The target is type-4 uracil-DNA glycosylase: MEELREVLKRCRRCRLWQVGLNTVVGEGPVPSEIMLVGQNPGAEEDVVGRPFVGRAGRFLDGVLSENGFCRSELYVTNVVKHRTPRNRIPKQDEVAACMPYLMQEIVLVKPKIVVLMGRIAWQVPRASRAFYVETFHPSAAMRFPRVRRRFVSDFRRLKSLFNST

The starting minibinder is: SFDELKDQLEEIIDEIDDKGEDIDDEFLEEQFEHIKKVTEKAGLDQEEVAEDVKQAKEEIEEDPENKSYILDQFVDIIEDMVEEAENN

Co-folded model of the target and the binder:
Amino acid sequence: MEELREVLKRCRRCRLWQVGLNTVVGEGPVPSEIMLVGQNPGAEEDVVGRPFVGRAGRFLDGVLSENGFCRSELYVTNVVKHRTPRNRIPKQDEVAACMPYLMQEIVLVKPKIVVLMGRIAWQVPRASRAFYVETFHPSAAMRFPRVRRRFVSDFRRLKSLFNST
Amino acid sequence: SFDELKDQLEEIIDEIDDKGEDIDDEFLEEQFEHIKKVTEKAGLDQEEVAEDVKQAKEEIEEDPENKSYILDQFVDIIEDMVEEAENN
């Protein structure tokens, strides 16, 4: 894993490496039974150099805690490891450039369950034997009350799935 | 058909992604009007849709730097509601 993180920090495969301050690599135990996959780092993540440390990340932490998960026991990453210009959605060529590194993360983490959070994450190929769970991005759940109930319910179901495997 | 309505929502997503950083108020209003038409044809409650659209506009006003992200998330929510309507 540490070798992959160093490769990612030096990667120039797409032009996003020029946009932000840091390459934001995944963090958590290796191996880990549950892997959470978001889309790309925001402004706070770019400054700190860690995934899910902004408002959406703090909201996710609350939902995880309420449902009996400990964030420090989960592997957390994004498909795209860089901030985008003006926080636009990553373009498909940017996603395609980063996807091979995400696939390597999945191989190294060896998760039983991969949680795909948001449209970009839903594009991840189902190439491993893990259970793949789709949900909304935590920032959508933070913004939209309709999504929040669904998002909390999805993590409750995740807890049940994990306990039965 | 619901397949045609879902295709229209995917077209809206493609337009948002193509516009990217250049999204302006006129573009936003065009997309919200298109979404409203899709939800009407899907048989969704138009008072609820109007409230959901109001919420999306408020979120964009409060966080304009993330407007493309917020709009994309809103279309995902509408797609989920259209899928629920298909299955009921």

All structures and binding effects described here come from computation, and none has been measured.

The mutant E59K+D76E ranks about level with the starting design, which remains the parent. In the binder's third helix, Glu59 rests against target Arg143, whereas lysine only grazes Arg143 and Phe144. In the fourth helix, Glu76 keeps the aspartate's salt bridge to target Arg119 and adds a hydrogen bond to its backbone, but leaves Trp122. Retaining the negative charge probably makes that substitution easy to accommodate.

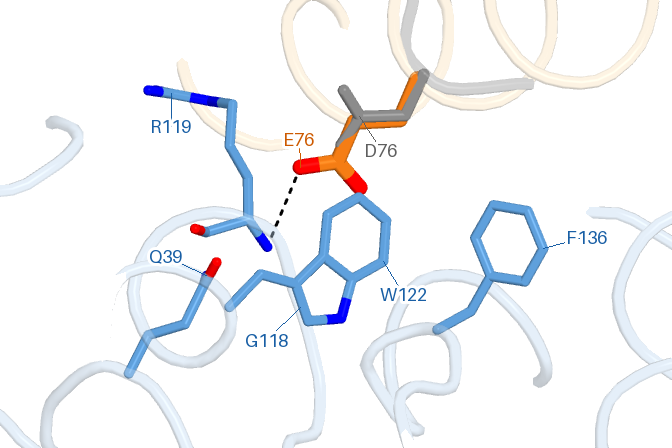
D76E beside target Arg119, Trp122 and Phe136, with the old side chain in gray, the new one in orange and target residues in blue. Here and below, any dashes link polar atoms that lie close in one sampled model; the text counts only contacts that most of the models share.

E21G+D52W is predicted to bind far worse than the parent. Glycine in the binder's loop preserves a backbone hydrogen bond to target Arg86, but loses the packing there and the salt bridge to Arg88. In the third helix, Trp52 trades a salt bridge with target Arg146 for packing against Phe144 and Arg146. A looser loop, the added bulk or the loss of acids facing an arginine-rich surface could each contribute.

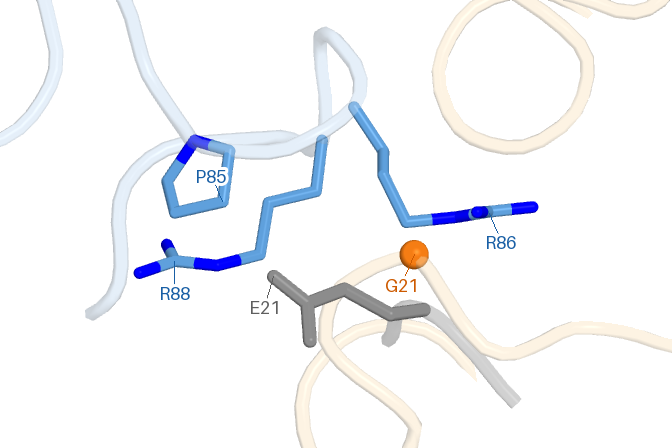
E21G near target Pro85, Arg86 and Arg88.

I70W+Q73H also ranks far lower. In the parent's fourth helix, Ile70 lies against target Arg143, while Gln73 hydrogen-bonds to Ser139 and Arg143 and touches Ala140. The mutant cannot be placed reliably on the target, so its contacts are unknown, although bulky rings may crowd this patch.

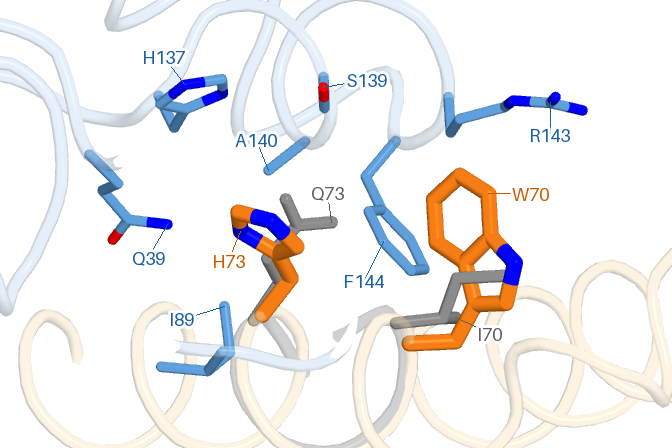
I70W+Q73H among target Ser139, Ala140, Arg143 and Phe144.

D17L+A56V is predicted to be harmless but brings no gain. Asp17 in the binder's first helix only skims the target, whereas leucine packs against target Ile89 and makes a backbone hydrogen bond to Lys91. Binder Val56 touches target Phe144, as alanine does. Binder Gln55 and Phe74 lose contact with that ring, perhaps offsetting the new packing.

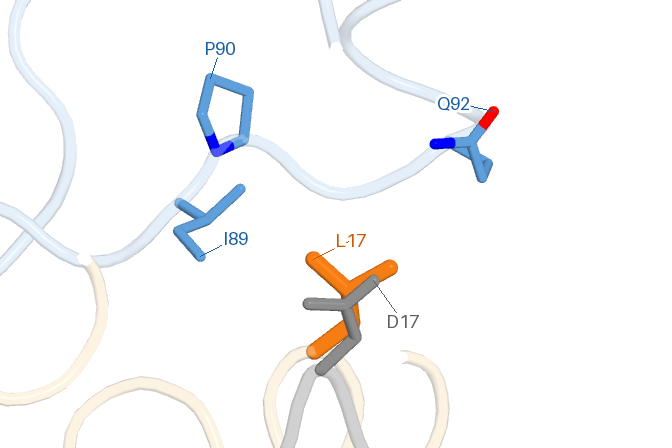
D17L beside target Ile89, Pro90 and Gln92.

With E65D, the ranking is essentially unchanged. Either acid in this binder loop sits at the fringe of target Arg86 and Asn87, which probably explains why side-chain length matters little.

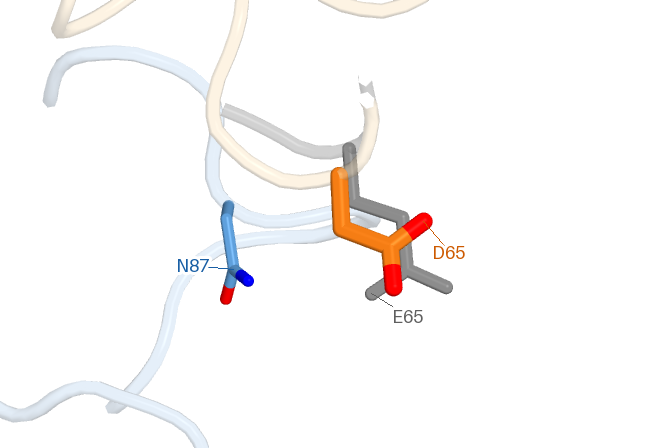
E65D next to target Asn87.

E21F is predicted to bind about as well as the parent. The binder gives up its salt bridge to target Arg88 and backbone hydrogen bond to Arg86, and instead lays a ring against Pro85, Arg86 and Arg88. Packing appears able to stand in for the polar contacts here.

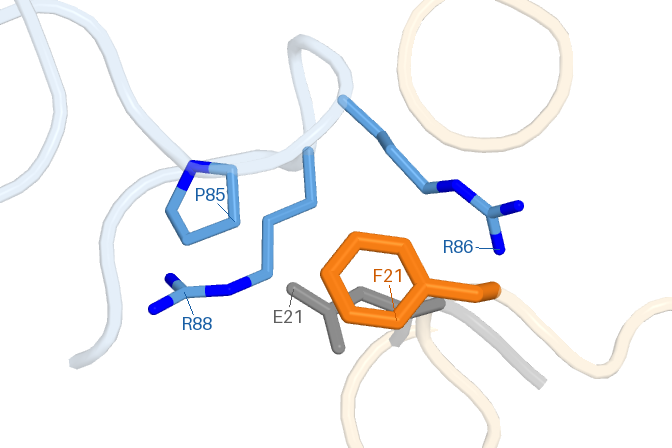
E21F with target Pro85, Arg86 and Arg88.

D76E+I77V likewise ranks alongside the parent. Binder Glu76 keeps the salt bridge to target Arg119 but no longer packs against it or Trp122. The smaller Val77 still reaches target Phe144, though not Val147. The surviving contacts seem to suffice.

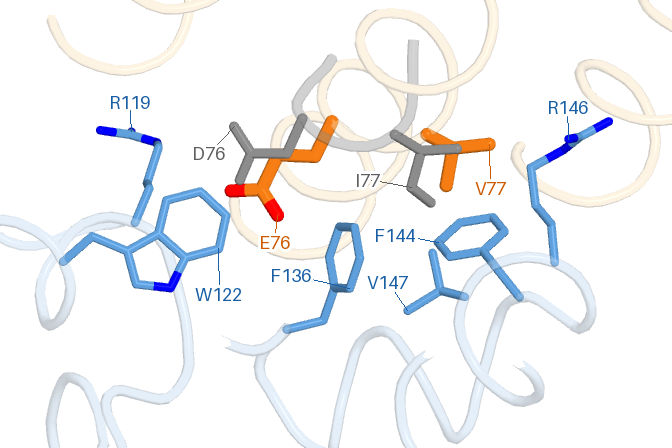
D76E+I77V facing target Arg119, Trp122, Phe144 and Val147.

E21V+I70D is predicted to be very harmful. It removes the binder acid that pairs with target Arg88 and the hydrophobic side chain that lies along target Arg143, and no dependable bound arrangement emerges. Since position 21 tolerates phenylalanine, suspicion falls on the short, charged Asp70, but neither substitution is tested alone.

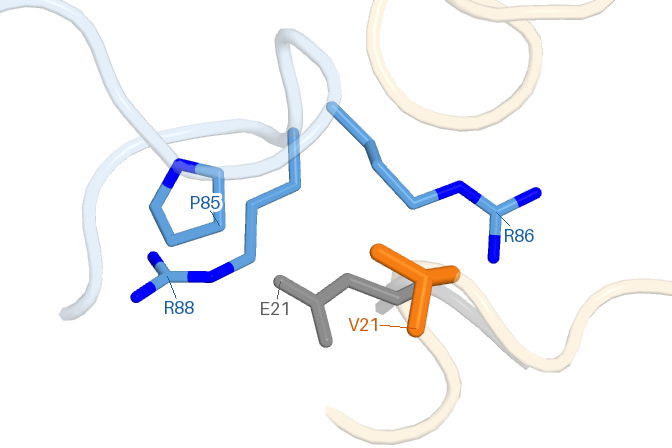
E21V near target Pro85, Arg86 and Arg88, with the mutant superimposed on the parent's pose.

E59Y+E79Y ranks lower than the parent. Binder Tyr59 packs against target Arg143 and Phe144 and hydrogen-bonds to the Arg143 backbone, while binder Gln55 loses its own contacts with those residues. The tyrosine may therefore displace a neighbour more than it extends the interface. Binder position 79 makes no lasting target contact as either residue, and the contacts do not fully explain the decline.

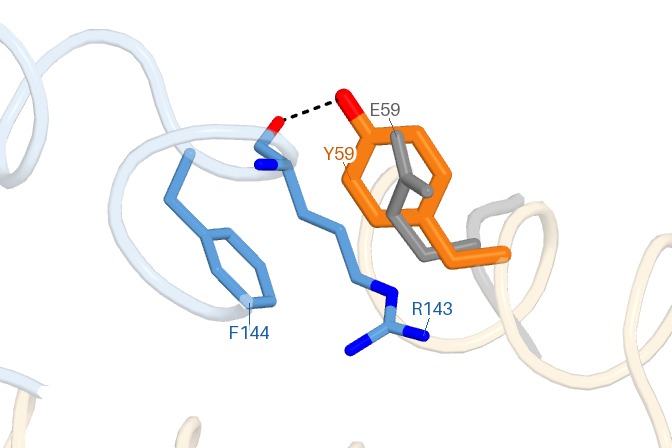
E59Y beside target Arg143 and Phe144.

E59L+Y69Q is predicted to bind better and becomes the parent. Binder Leu59 keeps the contact with target Arg143 and extends it to Phe144, a plausible fit between an aliphatic side chain, the arginine's stalk and an aromatic ring. In the fourth helix, Gln69 stays against target Ile89 but exchanges the tyrosine's hydrogen bond to Gln39 for one to Arg143. Either substitution, or both, may supply the gain.

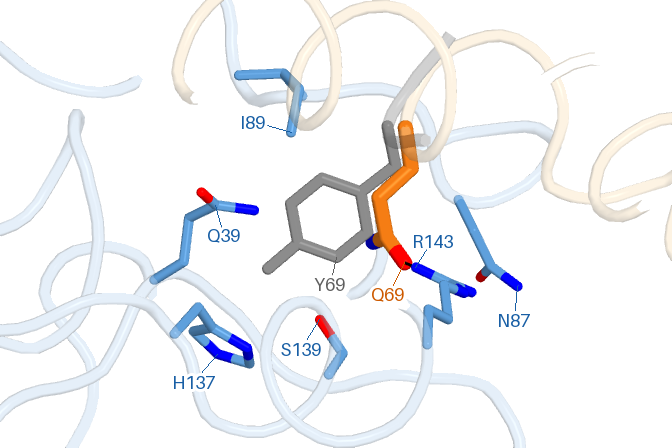
Y69Q among target Gln39, Asn87, Ile89 and Arg143.

Adding Q55W makes no appreciable difference to the ranking, and it is not retained. Binder Gln55 now only brushes target Phe144 and Pro145. Tryptophan packs against both and hydrogen-bonds to the backbone of Arg143, so a larger contact surface here does not ensure better predicted binding.

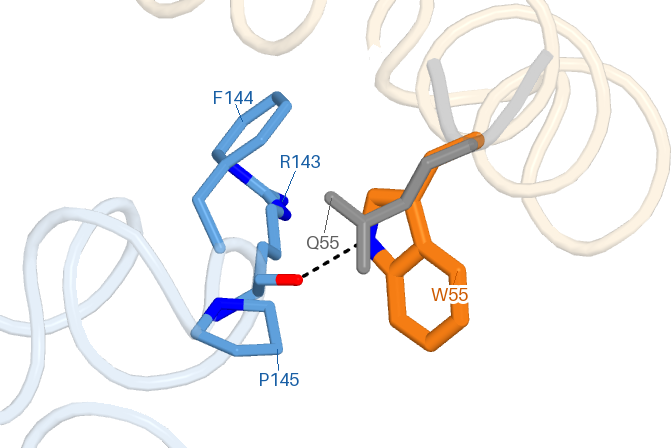
Q55W alongside target Arg143, Phe144 and Pro145.

D17I+Q73E ranks higher, and both substitutions are carried forward. Binder Asp17, which in this parent forms a salt bridge with target Arg119, gives way to an isoleucine that packs against Ile89 and Lys91 and makes a backbone hydrogen bond to the latter. Binder Glu73 preserves the hydrogen bond to target Ser139 and turns the one to Arg143 into a salt bridge. Hydrophobic packing and charge pairing are both plausible benefits, but their shares cannot be separated.

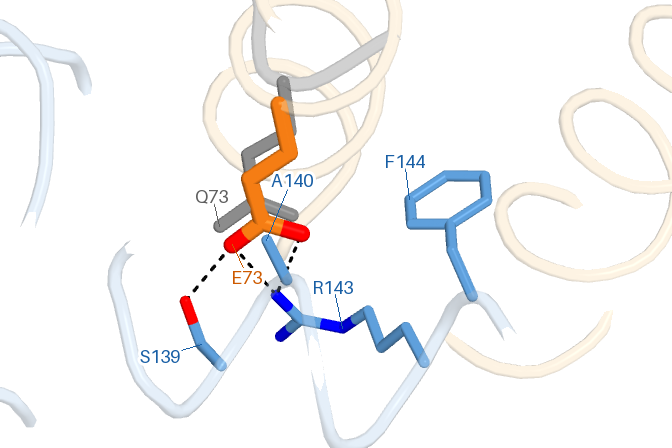
Q73E with target Ser139, Ala140, Arg143 and Phe144.

For D63A+E73I, predicted binding is far worse. Alanine removes the salt bridge from a binder loop to target Arg55. Binder Ile73 loses the glutamate's contacts with target Ser139, Ala140 and Arg143, and merely grazes Trp122 as the binder adopts a different pose. This suggests that one or both acids help to orient the binder.

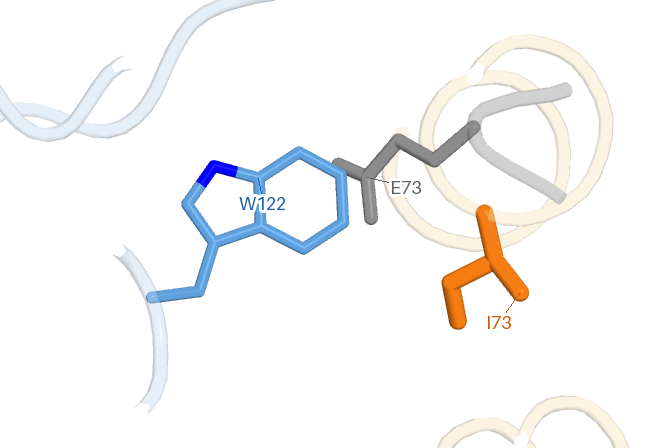
E73I near target Trp122, with the parent binder superimposed on the mutant's pose.

I77M is predicted to be helpful and joins the parent. Methionine meets the same target residues as isoleucine, namely Phe144, Arg146 and Val147, and its longer, flexible chain may fit them more closely. Elsewhere, binder Ser68 gains a hydrogen bond to the backbone of target Asn87, and binder Glu73 and Asp76 reach target Phe144 and Phe136, respectively. The gain comes despite the loss of salt bridges from binder Asp52, Asp72 and Glu84.

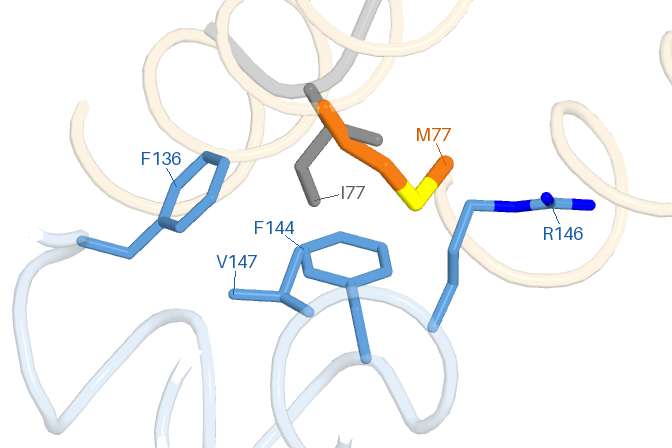
I77M among target Phe136, Phe144, Arg146 and Val147.

The mutant I17L+E73A is predicted to bind worse. Binder Leu17 keeps the contact with target Ile89 and the backbone hydrogen bond to Lys91, but no longer packs against the lysine. Binder Ala73 still touches target Ala140 and Phe144, yet its side chain cannot bond to Ser139 or pair with Arg143. That polar loss seems the likelier cause, although leucine may contribute.

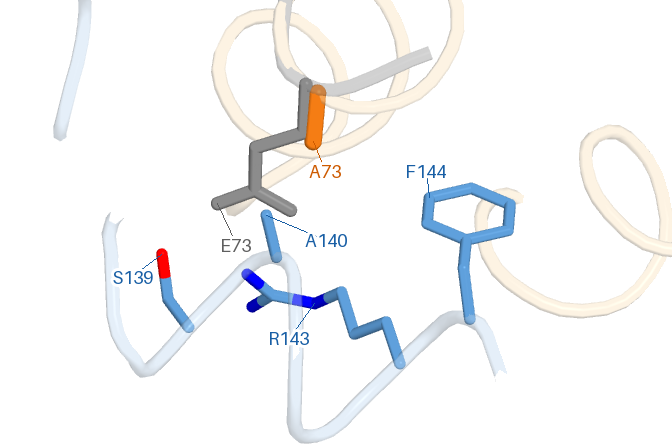
E73A facing target Ser139, Ala140, Arg143 and Phe144.

Q55W+M81D ranks about the same as the parent and is not kept. Binder Trp55 replaces a glancing contact with packing against target Phe144 and a hydrogen bond to the Arg143 backbone. In the fourth helix, Asp81 swaps the methionine's packing against target Arg146 for a salt bridge, apparently an even exchange.

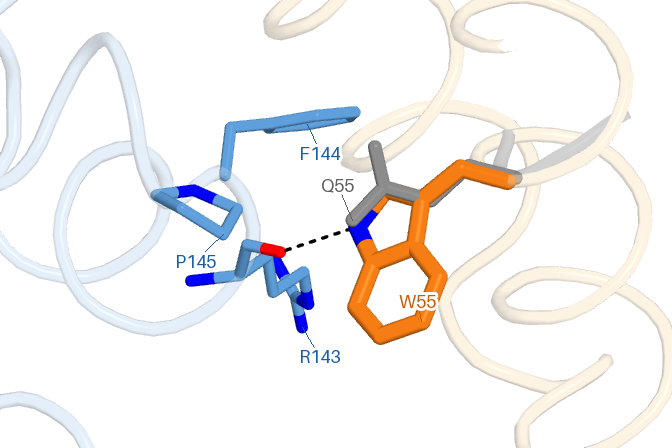
Q55W next to target Arg143, Phe144 and Pro145.

The best design overall carries D17I+E59L+Y69Q+Q73E+I77M and ranks far higher than the start, with a confidently predicted interface. Its sequence is: SFDELKDQLEEIIDEIIDKGEDIDDEFLEEQFEHIKKVTEKAGLDQEEVAEDVKQAKELIEEDPENKSQILDEFVDMIEDMVEEAENN

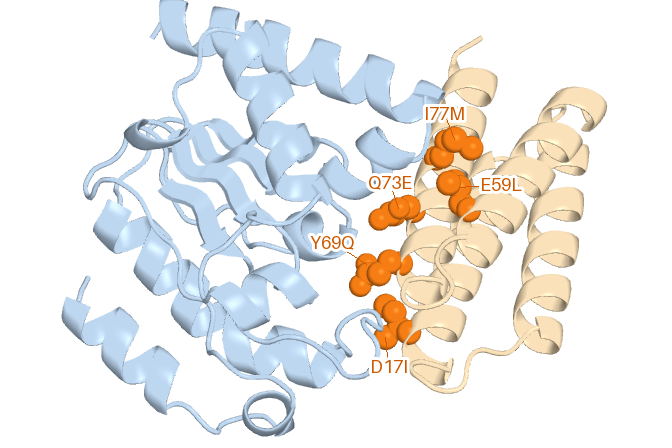
The whole final complex, with the target in pale blue, the binder in pale orange and side chains that differ from the start as orange spheres.

Against this target, the predictions favor a binder that offers acids to the arginines and aliphatic side chains to the nonpolar patches between them. The fourth helix carries most of the interface: Glu73 engages target Ser139 and Arg143, Ile70 lies along that same arginine, either acid at position 76 pairs with target Arg119, and Asp80 pairs with target Arg150. Around target Phe144, the favored binder residues are Met77 and Leu59, and beside target Ile89 they are Ile17 and the polar Gln69. Only the benefit of Met77 is isolated by a single substitution.

Binder positions 21, 55 and 65 allow some latitude, accepting phenylalanine, tryptophan and aspartate, respectively, without predicted gain. The predictions disfavor mutants that put tryptophan or aspartate at position 70, or histidine, isoleucine or alanine at position 73, as well as E21G+D52W and E59Y+E79Y. All of these warnings come from paired substitutions, but together they argue for preserving the packing and charge pairing around target Arg143.